A protein surface that mixes charged and nonpolar side chains poses an awkward chemical problem: a binder has to cover the nonpolar groups without stranding the neighbouring charges away from water. The GyrI-like domain-containing protein from Edaphocola offers such a site, with glutamates and arginines lying among tryptophan, isoleucine and valine on several strands and loops. The binder here is a nanobody. All structures and outcomes come from computing and comparing predicted interfaces, not from measurement.

The target sequence is: MEPQVVMLEPIRIGGYSTQTSYLVNTLAQLWGRFMPQRKQIQLPADDNLYSVAVYPEDFFEGMQPGKLFERRAAVCMNEATVLLPDMEEWIIPGGLYAVFRHVGAHTDMRTIDYIFREWLPQNGFYALDARPHFEILGAKYKQGDPASEEDIYIPVRKK

The starting nanobody is: QVQLAESGGGLVQAGGSLRLSCAASGRDTNFDREGWFRQAPGKERDFVAGIKVKSGTTYYADSVKGRFTITRDNYKNTLYLQMDSLKPEDTAVYYCKGSKLNRVTNRVNPVWGQGTLVTVSS

Residues are numbered sequentially along each chain, not by an antibody scheme. At the start, the nanobody's CDR3 loop forms backbone hydrogen bonds with the target strand running from E89 to I91. CDR1 and CDR2 meet target E79, while the framework touches target Q42, E79, A80 and V82. Each candidate makes one change to the current lead, the best design so far, which is initially the starting nanobody.

The first candidate carries R33K in CDR1. Binder R33 packs against target E79 and forms a salt bridge with it, while also resting against the like-charged target R12. If the binder is changed in this way, it is predicted to bind less strongly. The lysine variant cannot be placed with confidence, so its contacts offer no explanation. Positive charge alone may be no substitute for arginine's flat guanidinium group, and R33 stays.

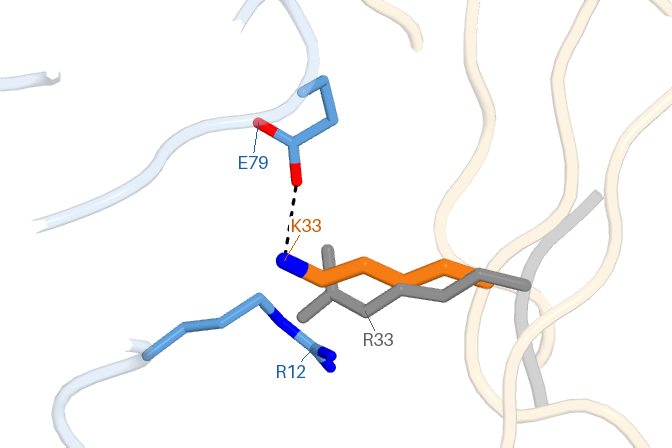
R33K is shown with the old side chain in gray, the new one in orange, and target R12 and E79 in blue. Here and below, any dashes link polar atoms that lie close in one sampled model; the text counts only contacts that most of the models share.

The same exchange in CDR3 is R107K. Binder R107 lies against target W90 and forms salt bridges with target E70 and E88, close to the positive target R72. For predicted binding, R107K is beneficial, and this candidate becomes the current lead. The lysine packs against W90 and E88 and keeps the E88 bridge, but it neither pairs with E70 nor approaches R72. Binder K97 also ceases to crowd target R12, so reduced repulsion may outweigh the lost bridge.

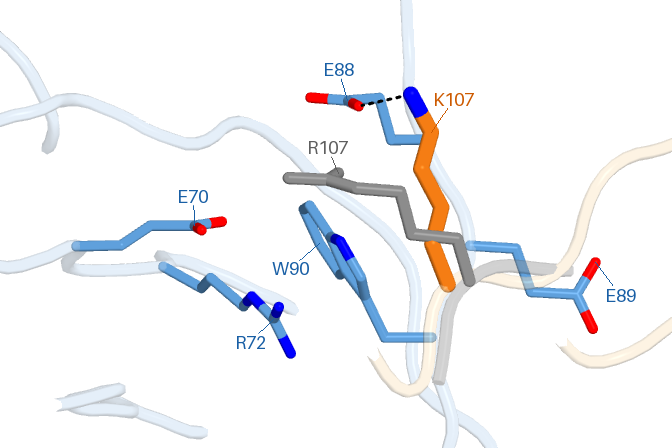
R107K is shown among target E70, R72, E88, E89 and W90.

P110V replaces a CDR3 proline that has no consistent contact with the target. Next to the current lead, this variant is predicted to bind better, and V110 is carried forward with K107. The valine rests against target E89, and binder K97 gains a salt bridge to the same glutamate, although binder E44 loses its hydrogen bond to target Q42. The benefit plausibly comes from both the added packing and a loop that settles differently without proline's ring.

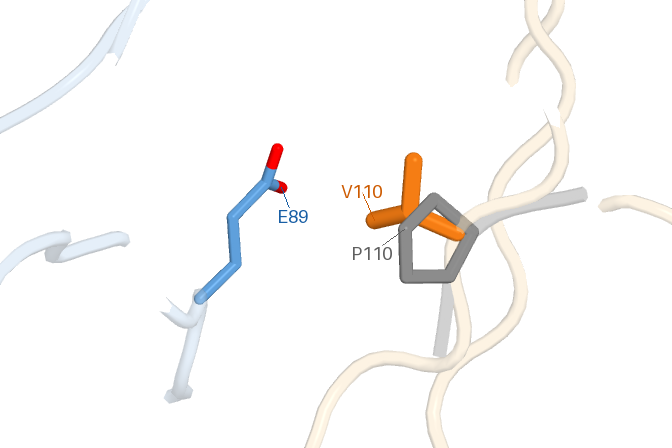
P110V is shown beside target E89.

R33D reverses the charge of the binder arginine that pairs with target E79 and leans on target R12. The computed outcome, with the current lead as the point of comparison, is a loss. The aspartate forms a salt bridge with R12, but the bridge to E79 is gone. The two ion pairs are apparently not equivalent, perhaps because the short aspartate also gives up arginine's packing.

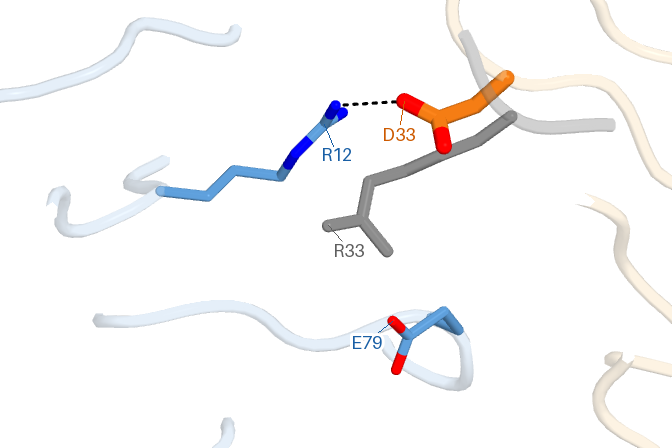
R33D is shown with target R12 and E79.

R33Y puts an uncharged aromatic ring in place of that same arginine, next to target R12 and E79. With this change, the binder is expected to bind far less strongly. The tyrosine lies against R12 but cannot form a salt bridge with E79. Elsewhere, target Q42 loses both its packing with binder E44 and a hydrogen bond that binder D46 makes in the current lead. This suggests that R33, which is retained, helps to seat the wider interface.

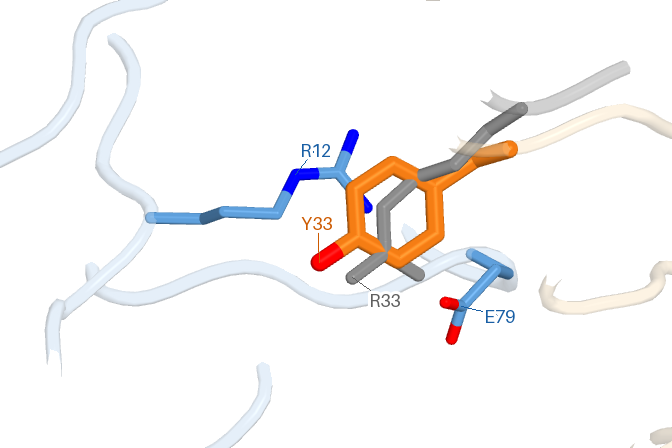
R33Y appears beside target R12 and E79.

L101G removes the side chain of a CDR3 leucine that rests on target I91. For modelled binding, the change is about neutral, and the current lead stands. Glycine only grazes I91, and the hydrogen bond from binder D46 to target Q42 is lost. The leucine's contact therefore seems to contribute little overall, even though it joins two nonpolar groups.

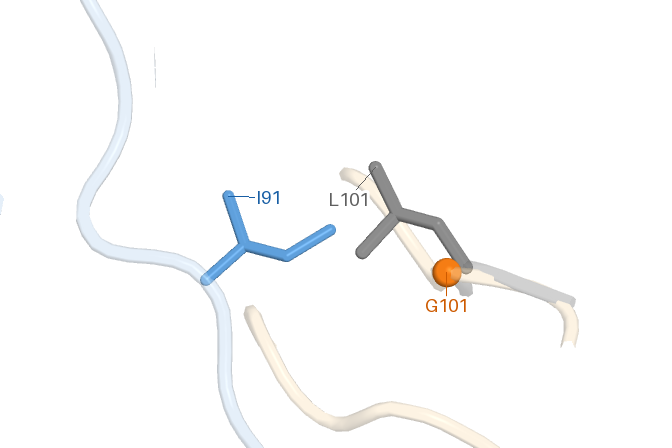
L101G is shown next to target I91.

V108D introduces an acid into CDR3. Binder V108 forms a backbone-to-backbone hydrogen bond with target E89, and its side chain nestles against target E89, W90 and I91. Compared with the current lead, the variant is predicted to bind far worse and is set aside. The nanobody adopts a different pose, in which the aspartate still hydrogen-bonds to the E89 backbone but no longer packs against W90 or I91. Lost nonpolar contact is a likely cause, compounded by the nearby negative charge of E89.

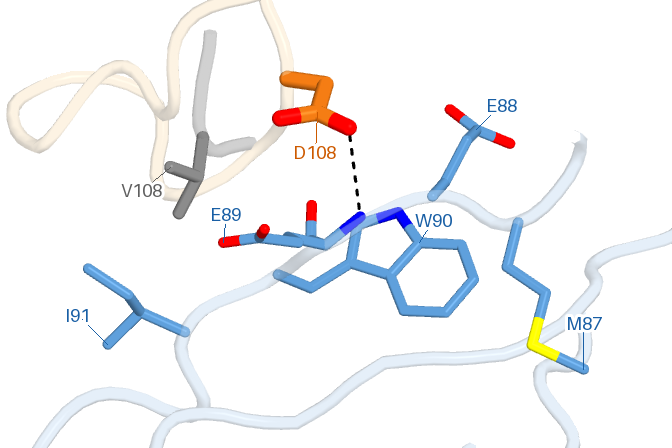
V108D is shown along target M87, E88, E89, W90 and I91.

K52E reverses the charge of a CDR2 lysine that only brushes target E79. Against the current lead, the predicted outcome is a wash, and K52 stays. The new glutamate sits near the like-charged E79 without evident cost. A side chain on the fringe of an interface can probably remain hydrated enough to soften such repulsion.

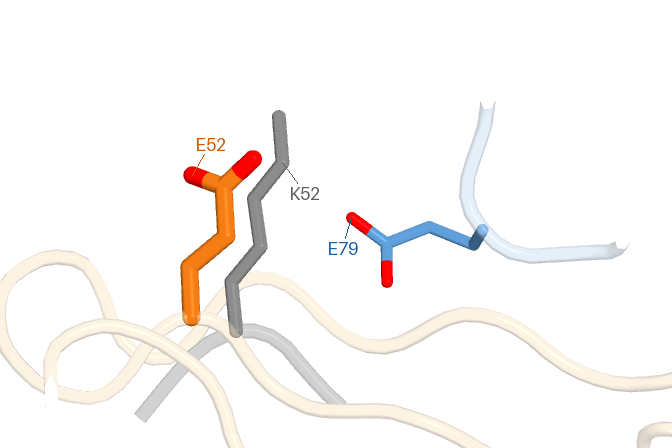
K52E is shown near target E79.

V108E places a longer acid where the binder's valine contacts target E89, W90 and I91. If the binder takes this change, it is predicted to bind far less strongly. The glutamate keeps the backbone hydrogen bond and the packing with E89, but loses W90 and I91. Both acids give up the same two contacts, which suggests that backbone pairing needs the support of the valine's nonpolar packing.

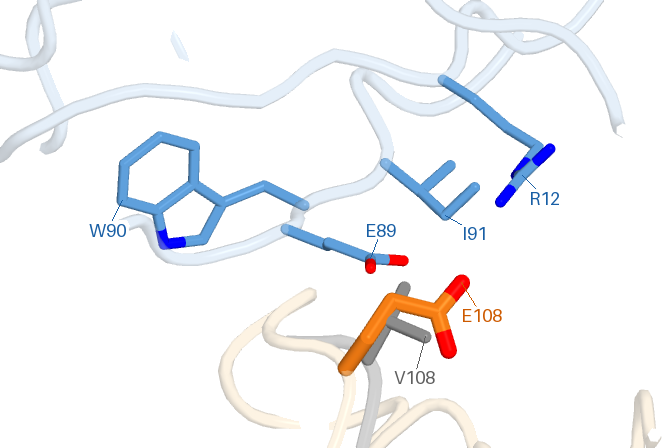
V108E is shown with target R12, E89, W90 and I91.

K107S shortens the lysine adopted earlier, whose only steady contact in the current lead is with target W90. For computed binding, this change is detrimental, so K107 remains. Serine makes only glancing contact with target E89 and W90. The lysine probably serves partly as a hydrocarbon chain laid against the tryptophan, a role for which serine is too short.

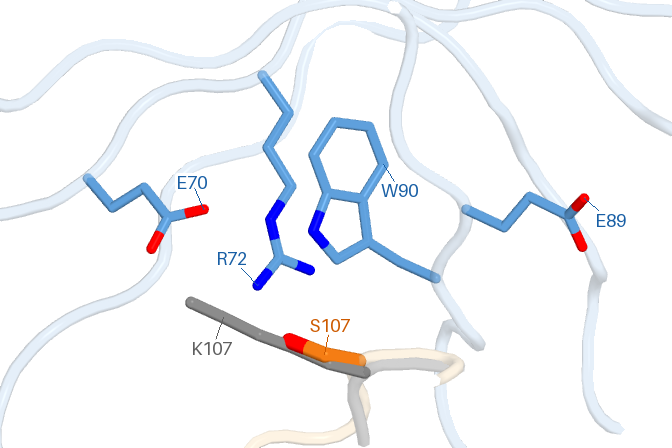
K107S appears among target E70, R72, E89 and W90.

Y59L exchanges an aromatic side chain for an aliphatic one in CDR2, where the tyrosine lies against target E79. Beside the current lead, the leucine variant is expected to bind worse, and it is not kept. Leucine also packs against E79, so the contacts alone do not explain the result. A broad ring with a polar hydroxyl may simply be a better neighbour for glutamate.

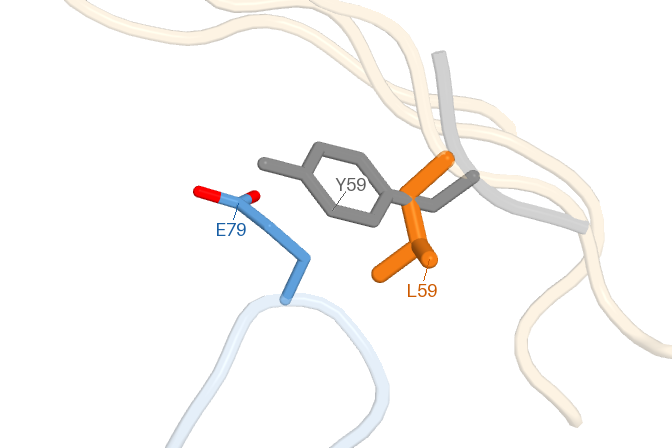
Y59L is shown beside target E79.

N106H alters a CDR3 asparagine that pairs its backbone with that of target I91 and, in the current lead, touches target P93. The modelled outcome is essentially a draw, and N106 stays. Histidine preserves both interactions and also reaches target P132. The position evidently has room for a flat, polar ring, but an extra contact need not bring an advantage.

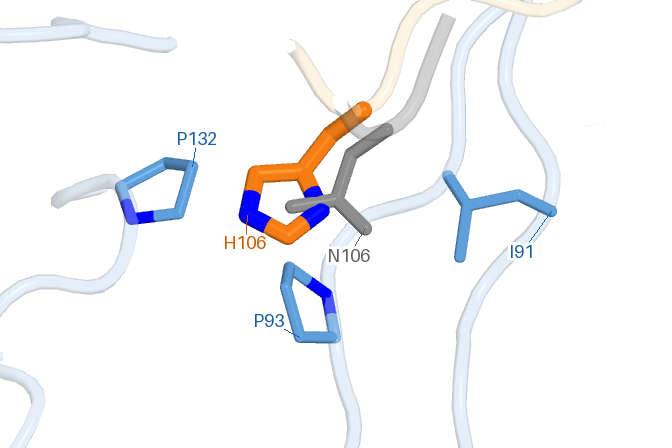
N106H is shown with target I91, P93 and P132.

N106I gives the same binder position, beside target I91 and P93, a branched nonpolar side chain. Changed in this way, the binder is predicted to bind far less strongly. No reliable arrangement emerges for this variant, so any reason is tentative. Isoleucine differs from asparagine and histidine in lacking polar groups and in branching right next to the backbone, and either feature could disturb the local fit.

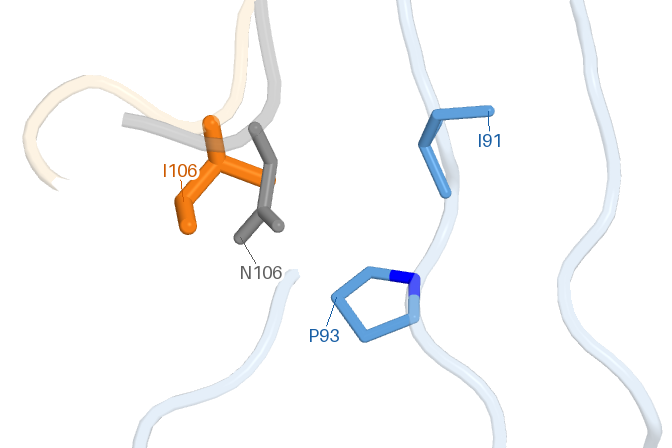
N106I is shown with target I91 and P93.

L101E introduces a negative charge at the CDR3 leucine that contacts target I91. For predicted binding, the change is beneficial, and E101 joins K107 and V110 in the current lead. Glutamate packs against I91 as leucine does and gains no salt bridge, so the contacts leave the improvement unexplained. One possibility, consistent with the neutral glycine result, is that the position is partly exposed: glutamate's methylene groups supply some contact while its charged tip favors water.

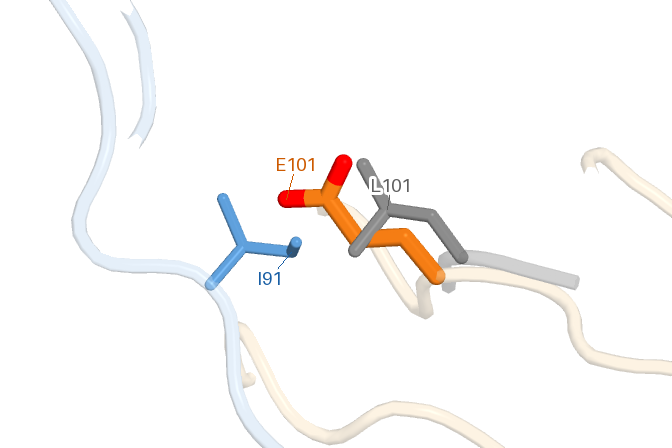
L101E appears next to target I91.

V108A trims the binder valine that sits against target E89, W90 and I91 to a single methyl group. Relative to the current lead, this variant is computed to bind far worse. Alanine retains the backbone hydrogen bond and packing with E89 but loses W90 and I91, and binder D46 loses its hydrogen bond to target Q42. Since alanine adds no charge, missing nonpolar contact is the simplest explanation for all three replacements of V108.

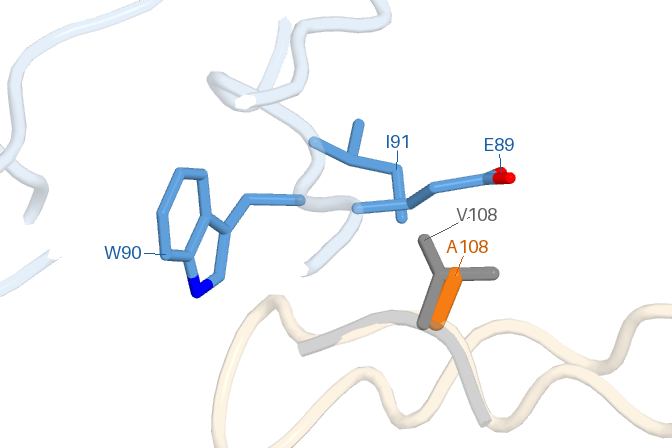
V108A is shown against target E89, W90 and I91.

Y59K puts a positive side chain where the binder's tyrosine rests on the negative target E79. The predicted outcome, set against the current lead, is a loss, and Y59 stays. Lysine forms no salt bridge and scarcely reaches target N78 and E79. Together with the leucine result, this suggests that the tyrosine's shape matters here, and that an opposite charge nearby does not guarantee an ion pair.

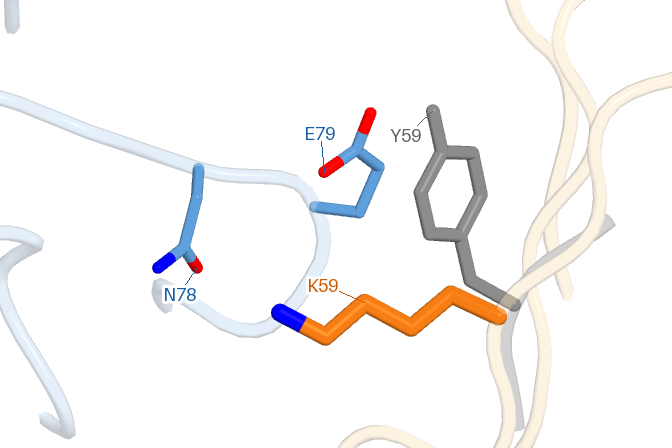
Y59K is shown near target N78 and E79.

The best design overall combines L101E, R107K and P110V, all in CDR3. It is predicted to bind far better than the starting nanobody, and its interface is modelled with confidence.

Its sequence is: QVQLAESGGGLVQAGGSLRLSCAASGRDTNFDREGWFRQAPGKERDFVAGIKVKSGTTYYADSVKGRFTITRDNYKNTLYLQMDSLKPEDTAVYYCKGSKENRVTNKVNVVWGQGTLVTVSS

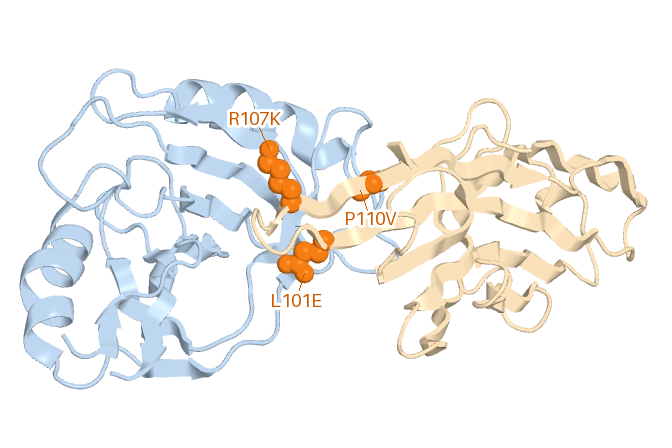
The whole final complex is shown with the target in pale blue, the binder in pale orange, and the side chains that differ from the start as orange spheres.

For this target, the predictions favor a CDR3 whose backbone pairs with target I91 and E89 through binder positions 106 and 108, supported by close side-chain packing. Position 108 calls for valine's nonpolar bulk against target W90 and I91, with alanine and both acids strongly disfavored. Position 106 accepts asparagine or histidine, but isoleucine is best avoided. Lysine suits 107 better than arginine or serine, probably because it covers target W90 without crowding target R72. Valine is preferred to proline at 110, where it touches target E89 and is accompanied by a salt bridge from binder K97. At 101, leucine is dispensable and glutamate is favored.

Outside CDR3, the predictions favor keeping two binder side chains against target E79: arginine at 33 rather than lysine, aspartate or tyrosine, and tyrosine at 59 rather than leucine or lysine. Binder position 52 tolerates either charge, while the framework residues that meet target Q42, A80 and V82 remain untested. Across the site, the predictions discourage giving up a well-packed side chain merely to place an opposite charge near a charged target residue.